The target is a LexA repressor DNA-binding domain-containing protein from Enterococcus.

Target sequence: MKTANRILLCIFNYRQEHDYSPAVREICGIVGLSSSSTVHKYMNRLREQKLINYVDGKSRTTTITAKGHKLVHELLNQHKKLSL

Starting nanobody, numbered sequentially along the chain: QVQLVESGGGLVQAGGSLRLSCAASGSISSFSTTGWYRQAPGKQRELVATIFVSGISTYADSVKGRFTISRDNAKNTVYLQMNSLKPEDTAVYYCRHTEYSDSDQYRYWGQGTQVTVSS

In silico complex, binder last:
């Protein structure tokens, strides 16, 4: 699974669990990336694709768009198929 | 708007089973989720299980293999089958429905139903 998509799913799962958004450092730990700058690069790519929104320089502001939720649903469906 | 009515809570001995129901009314989109959350006294509310309208579901590690979430789309009702219950499962269980928009998500909560597991 692409790293950007793993980050998107991480944000989705975290927001389901906590009702607030993860900090970038928490994303790093969950997805196994050593650098916050690498996570920021993927998050900027996701925002450019209109899959997420966030406020630069502010922690815990990441939200998932309607387009992003459709992709989450497809990724979860693909994961289910691959596990079968 | 979405309204939720929960039922099925009660008192049960350890090792027993209960089935919770969450009946939803109102406008339900095809990308929405319904989930069960629980809160024990003095603890934070935690996610138990979620299910999409499509039937795709996820579980907290603490309940995997013991709890099953399911839905009946004809009735717009989500069920939580709880087997092999333990005293640590004692909590108020809340149904939550989430609708997603272009900007974020809208959350609707049920009133909660008490589950008590005696040793």
């Amino acid at each position: 699974m692409k790293t950007a998509n793993r980050i998107l799913l991480c944000i989705f799962n975290y927001r389901q669990e906590h009702d607030y958004s993860p900090a970038v450092r928490e994303i790093c730990g969950i997805v196994g990336l050593s650098s916050s700058s690498t996570v920021h690069k993927y998050m900027n790519r996701l925002r450019e694709q209109k899959l997420i929104n966030y406020v630069d320089g502010k922690s815990r502001t990441t939200t998932i768009t309607a387009k992003g939720h459709k992709l989450v649903h497809e990724l979860l469906n693909q994961h289910k198929k691959l596990s079968l | 708007q979405v309204q939720l009515v929960e039922s099925g809570g009660g008192l049960v001995q350890a090792g027993g089973s209960l089935r919770l129901s969450c009946a939803a009314s109102g406008s339900i989109s095809s990308f929405s989720t319904t989930g069960w959350y629980r809160q024990a006294p003095g603890k934070q509310r935690e996610l138990v299980a979620t299910i999409f309208v499509s039937g795709i579901s996820t579980y907290a590690d603490s309940v995997k293999g013991r709890f099953t979430i399911s839905r009946d789309n004809a009735k717009n009702t989500v069920y939580l089958q709880m087997n092999s219950l333990k005293p640590e499962d004692t909590a108020v269980y809340y149904c939550r429905h989430t609708e997603y928009s272009d900007s974020d998500q809208y959350r609707y909560w049920g009133q909660g139903t008490q589950v008590t597991v005696s040793s």

All structures and binding outcomes here come from computer prediction, and none has been measured.

## Mutant 1: Q105D

The binder's Q105, in CDR3, only grazes the target's R15 and H69. Is Q105D predicted to out-bind the starting design?

Result: Yes, by a wide margin, and it becomes the baseline.

D105 forms a salt bridge with target R15, and binder R96 gains a hydrogen bond to the backbone of target Q16. Giving the arginine a negative partner probably drives the gain.

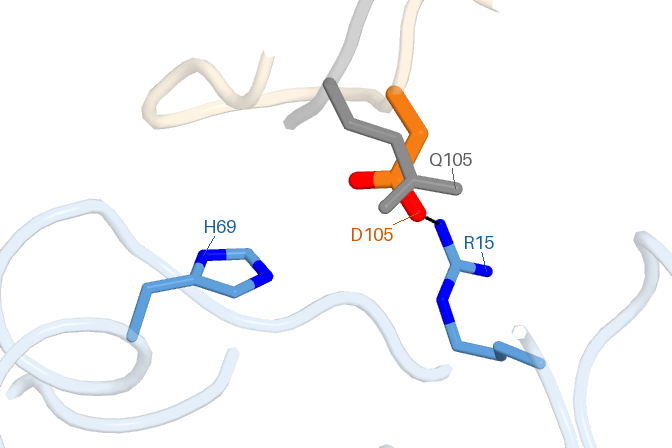
Q105D beside target R15 and H69, with the old side chain gray, the new one orange and target residues blue. Dashes in these pictures mark polar contacts in a single prediction; only those that persist from model to model count as bonds in the text.

## Mutant 2: D104G

Next door, the binder's D104 also forms a salt bridge with target R15. Does D104G hurt predicted binding?

Result: No, it helps, and the swap joins the baseline.

G104 makes no lasting target contact, so the contacts don't explain the gain. Perhaps R15 needs only one acidic partner, and glycine lets the loop settle.

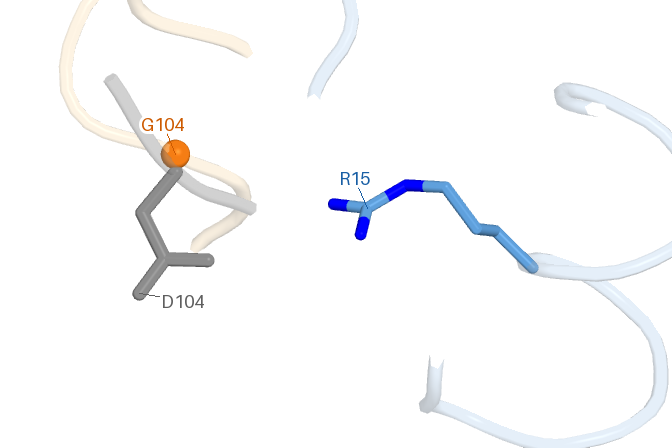
D104G with target R15.

## Mutant 3: T33A

In CDR1, the binder's T33 brushes target Q16. Does T33A gain or lose predicted affinity?

Result: It loses a great deal, so T33 stays.

A33 has no consistent target contact, while binder R107 gains a hydrogen bond to the backbone of target R15. Such small changes hardly explain the drop, though a branched side chain here may support the binding loops.

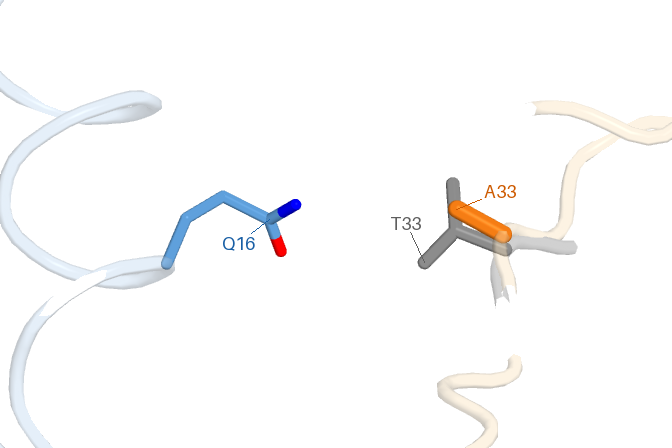
T33A with target Q16.

## Mutant 4: T50L+T98V+D105Y

The binder's T50 (CDR2) and T98 (CDR3) lightly touch target Q16, and D105 pairs with target R15. Would T50L+T98V+D105Y strengthen the modelled grip?

Result: No, it weakens it sharply, and the baseline stands.

The prediction finds no reliable binding arrangement. Tyrosine cannot form the salt bridge, which makes it a suspect, but either threonine swap could contribute.

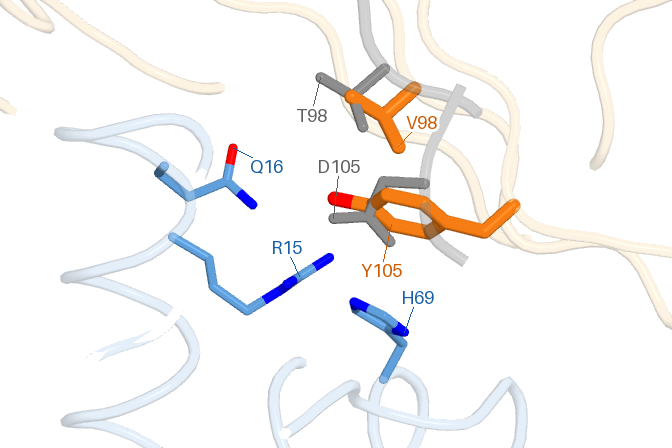
D105Y and T98V with target R15, Q16 and H69.

## Mutant 5: F52L+T58I+S101D

In CDR2, the binder's F52 rests against target F12, H73 and L76, and T58 skims L76. Its CDR3 residue S101 just reaches target I64. Does F52L+T58I+S101D raise, lower or preserve predicted binding?

Result: It lowers it, and none of the swaps is kept.

The binder shifts position. L52 keeps target F12 and H73 but loses L76, I58 grazes F12, and D101 makes a backbone hydrogen bond with target A66. Binder S54 and I56 lose their hold on target H73. Leucine may cover this patch less well than an aromatic ring, though its effect isn't isolated.

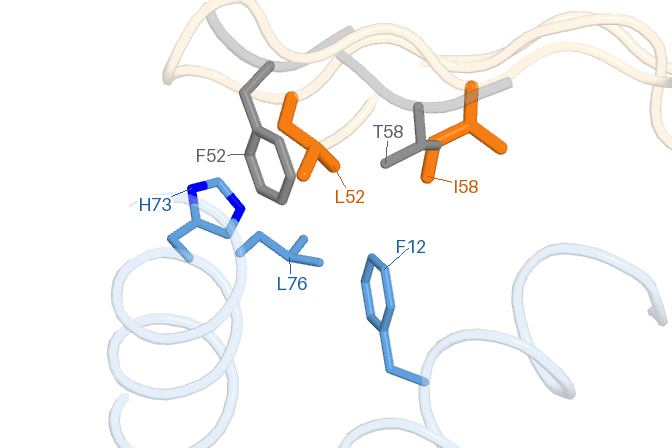
F52L and T58I with target F12, H73 and L76.

## Mutant 6: S103D

The binder's S103, in CDR3, has no regular contact with the target. What happens to predicted binding with S103D?

Result: It likely stays put, so the baseline keeps serine.

D103 finds no partner either, which probably leaves its charge with little to do.

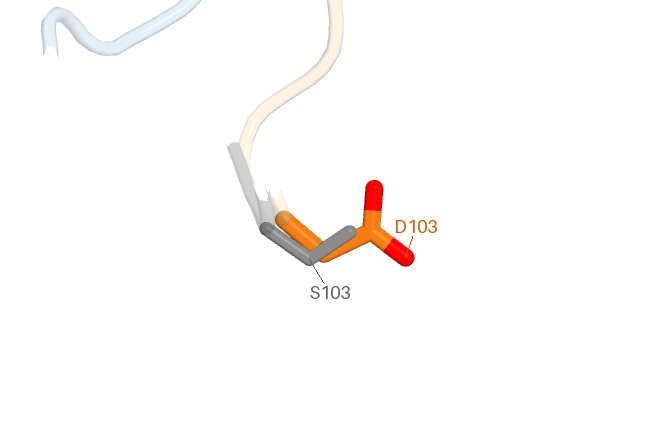
S103D, with no target residue near enough to draw.

## Mutant 7: F31D+T33V+S57A

In CDR1, the binder's F31 lies against target H69, K70 and H73, while T33 brushes target Q16. S57, in CDR2, makes no lasting contact. Can F31D+T33V+S57A out-bind the baseline in the model?

Result: Yes, it can, and all three swaps carry forward.

Target H69 gains a hydrogen bond from the backbone of D31, plus packing from binder V33 and F52. A57 stays out of contact. A closer fit around H69 may outweigh contacts lost by binder Y100 and D102, but no single swap can take the credit.

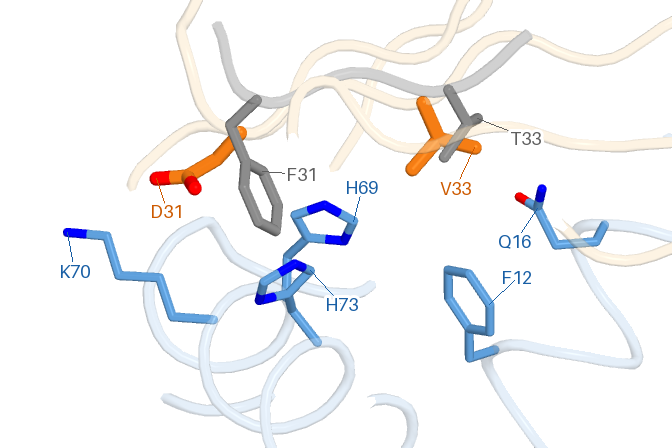
F31D and T33V with target F12, Q16, H69, K70 and H73.

## Mutant 8: Y100W+S103D+R107F

In the binder's CDR3, Y100 sits against target I64, T65, A66 and H69, and the backbone of S103 now hydrogen-bonds to target N53. R107 makes a salt bridge and a hydrogen bond with target D19, but lies near the target's like-charged R15. Does Y100W+S103D+R107F hurt predicted binding?

Result: Yes, badly, and the baseline holds.

W100 retains only target A66 and H69, D103 loses N53, and F107 merely leans on D19. Since S103D alone was neutral on an earlier baseline, the bulkier ring at 100 and the lost charge at 107 are the likelier causes.

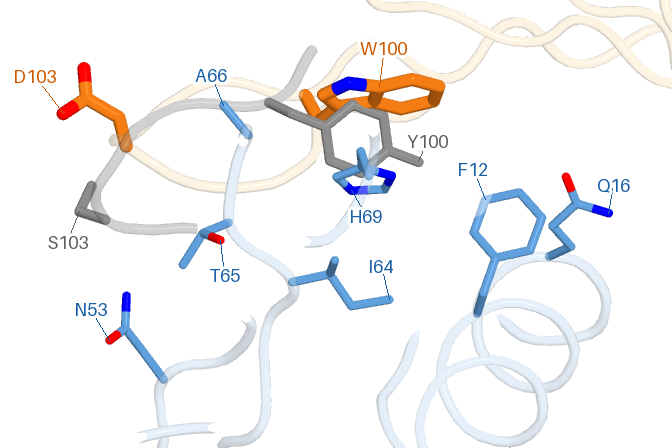
Y100W and S103D with target F12, Q16, N53, I64, T65, A66 and H69.

## Mutant 9: S101T

The binder's S101 shares a backbone-to-backbone hydrogen bond with target A66. Is S101T expected to gain or lose affinity?

Result: It gains, and T101 enters the baseline.

That bond survives while the neighbours adjust. Binder Y100 gives up target T65 and hydrogen-bonds to Q16, and binder D31 trades its bond to target H69 for packing on A66. Threonine's branch may steady the loop.

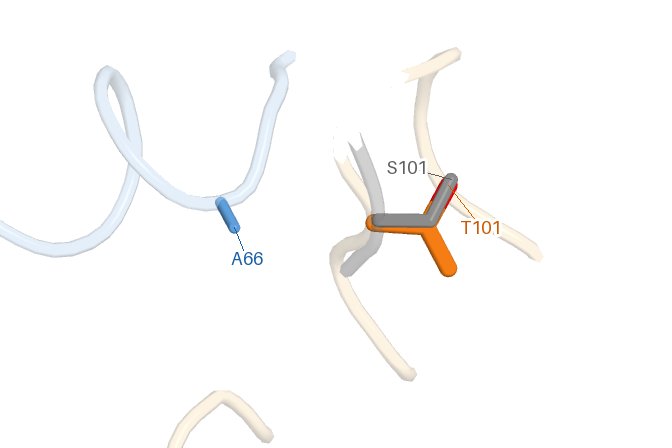
S101T with target A66.

## Mutant 10: D31P

The binder's D31 now touches target A66 and forms a salt bridge with target K70. Would D31P tighten the predicted grip?

Result: No, it loosens it greatly, so D31 stays.

P31 rests on target H69 instead, while binder F52 loses H69 and binder R96 loses contacts with target R15 and Q16. Proline removes the charge and restricts the backbone, and both could matter.

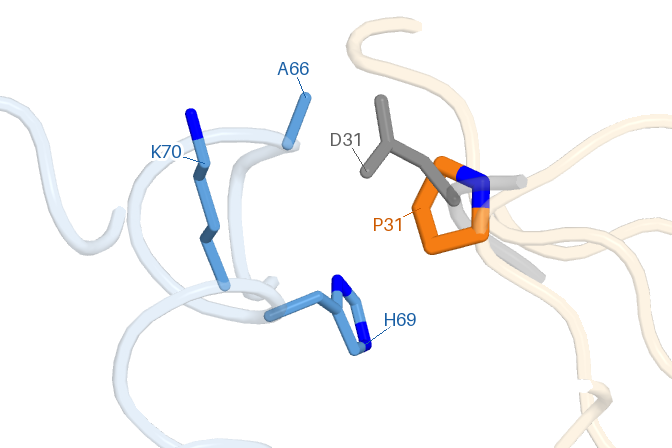
D31P with target A66, H69 and K70.

## Mutant 11: I56L

In CDR2, the binder's I56 nestles against target H73 and N77. Does I56L raise, lower or preserve computed binding?

Result: It roughly preserves it, and the baseline keeps I56.

L56 holds both contacts and adds target L76, while binder R107 loses a hydrogen bond to the backbone of target R15. Either hydrophobic shape seems to suit this spot.

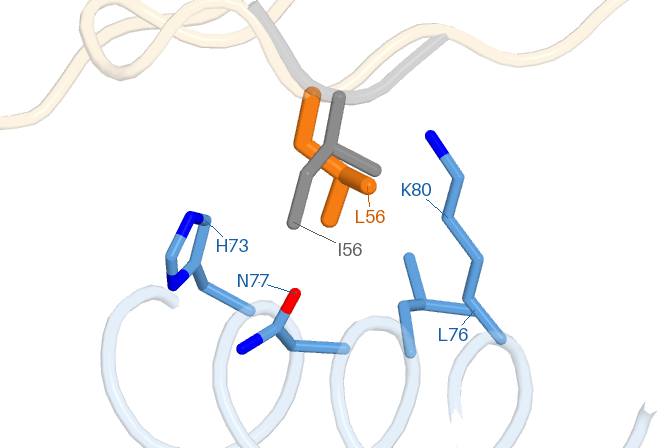
I56L with target H73, L76, N77 and K80.

## Mutant 12: R107Q

The binder's R107 hydrogen-bonds to the backbone of target R15, H18 and D19 and packs against D19, with its charge still close to R15's. What does R107Q do to predicted binding?

Result: It likely changes little, and R107 remains.

Q107 hydrogen-bonds to target R15, and the binder's framework R45 forms a salt bridge with target D19. That bridge and reduced repulsion may offset the lost bonds, so arginine appears optional here.

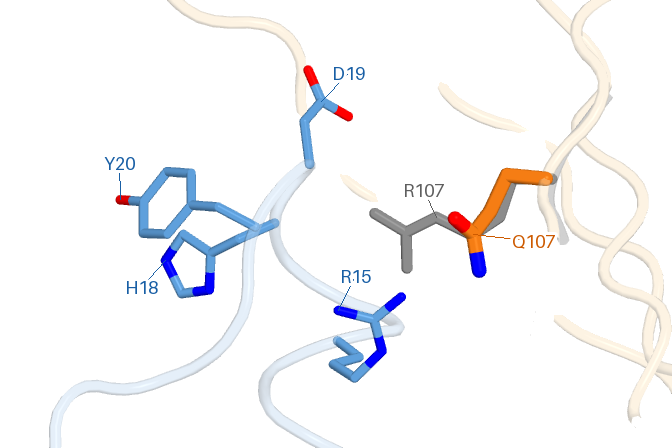
R107Q with target R15, H18, D19 and Y20.

## Mutant 13: Y100H

The binder's Y100 hydrogen-bonds to target Q16 and lies against target I64, A66 and H69. Is Y100H predicted to out-bind the baseline?

Result: No, it falls far short and is dropped.

H100 packs against and hydrogen-bonds to target H69 alone. Binder D31 also loses target A66 and K70, and binder F52 loses H69. The smaller ring probably cannot span the site.

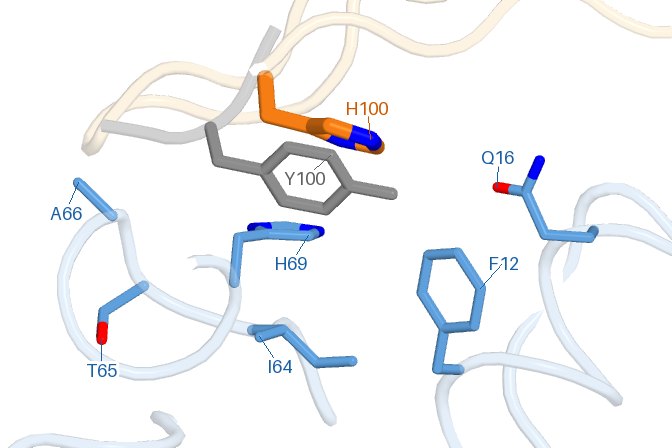
Y100H with target F12, Q16, I64, T65, A66 and H69.

## Mutant 14: Y100N

The binder's Y100 again starts out linking target Q16 with I64, A66 and H69. Does Y100N hurt modelled binding?

Result: Yes, severely, so tyrosine stays.

Like histidine, asparagine holds only target H69, with the same losses at binder D31 and F52. A hydrogen bond to H69 seems a poor substitute for tyrosine's reach.

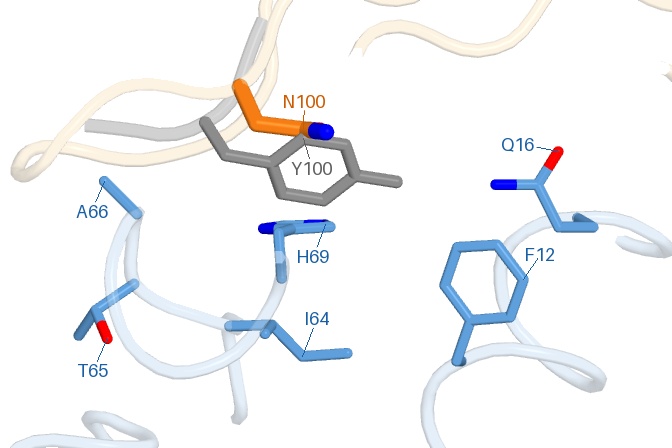
Y100N with target F12, Q16, I64, T65, A66 and H69.

## Mutant 15: D105Q

Besides its salt bridge with target R15, the binder's D105 now touches target T63 and hydrogen-bonds to the backbone of target I64. Does restoring glutamine with D105Q gain or lose predicted affinity?

Result: It loses heavily, and D105 is retained.

Q105 still hydrogen-bonds to target R15 and the I64 backbone, but the salt bridge, the T63 contact and the backbone-to-backbone bond disappear. Together with mutant 1, this suggests the negative charge itself matters.

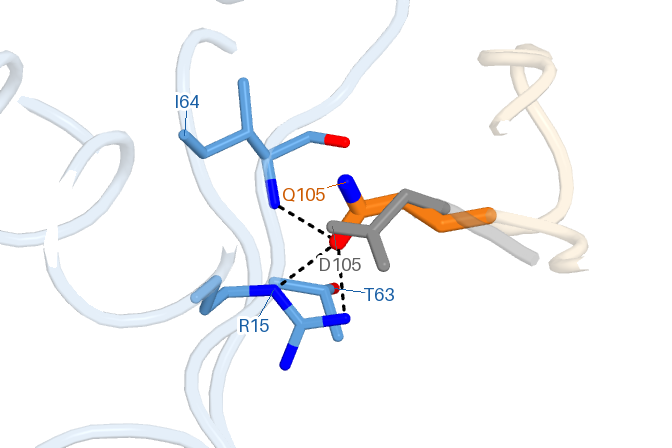
D105Q with target R15, T63 and I64.

## Mutant 16: Y100A

The binder's Y100 reaches target Q16 and covers target I64, A66 and H69. Would Y100A strengthen the predicted grip?

Result: No, it weakens it greatly, leaving the baseline unchanged.

A100 keeps target A66 and H69 but loses Q16 and I64, and binder D31 loses its salt bridge with target K70. Every replacement tried here, including the larger tryptophan, misses I64, suggesting that tyrosine's particular shape fits.

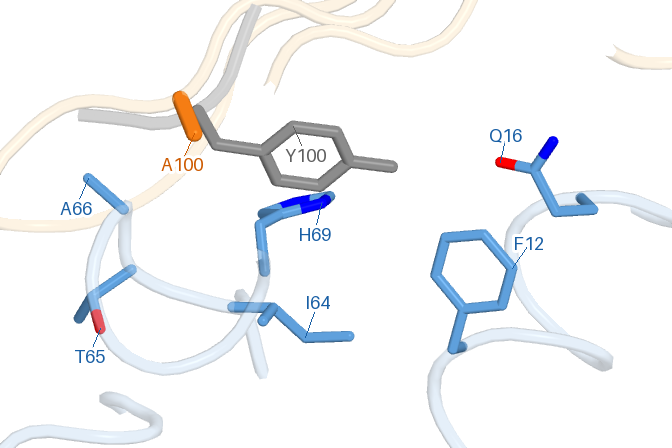
Y100A with target F12, Q16, I64, T65, A66 and H69.

## What this target wants

The best design is mutant 9, carrying F31D+T33V+S57A+S101T+D104G+Q105D. It has a confidently modelled interface and is predicted to bind far better than the start.

Final sequence: QVQLVESGGGLVQAGGSLRLSCAASGSISSDSVTGWYRQAPGKQRELVATIFVSGIATYADSVKGRFTISRDNAKNTVYLQMNSLKPEDTAVYYCRHTEYTDSGDYRYWGQGTQVTVSS

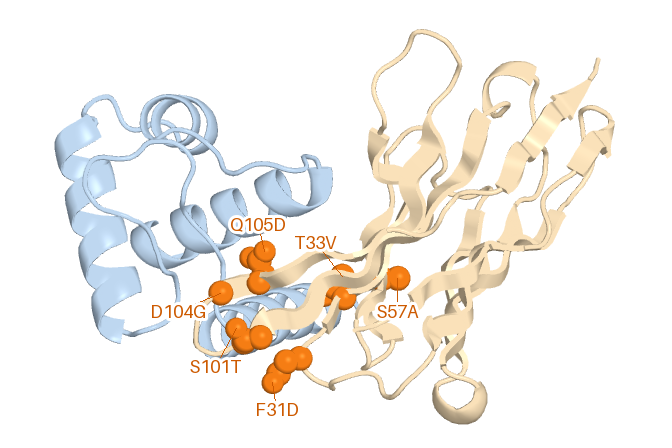
The final complex, with the target pale blue, the binder pale orange and side chains that differ from the start as orange spheres.

The predictions most clearly favor two binder residues: aspartate at 105, paired with target R15, and tyrosine at 100, spanning target Q16, I64, A66 and H69. Around them, CDR3 does best with threonine at 101 and glycine at 104. CDR1 does best with aspartate at 31, facing target K70, and a branched threonine or valine at 33.

On the target's F12, H73, L76 and N77 patch, the best design keeps aromatic F52, hydrogen-bonding S54 and hydrophobic I56, where leucine also serves. Binder R96, Y37, L47 and W109 hold the target's R15 to D19 stretch, though none was varied. Binder position 107 accepts arginine or glutamine.

The predictions argue against removing the charge at binder position 105, replacing Y100, shrinking 33 to alanine or putting proline at 31.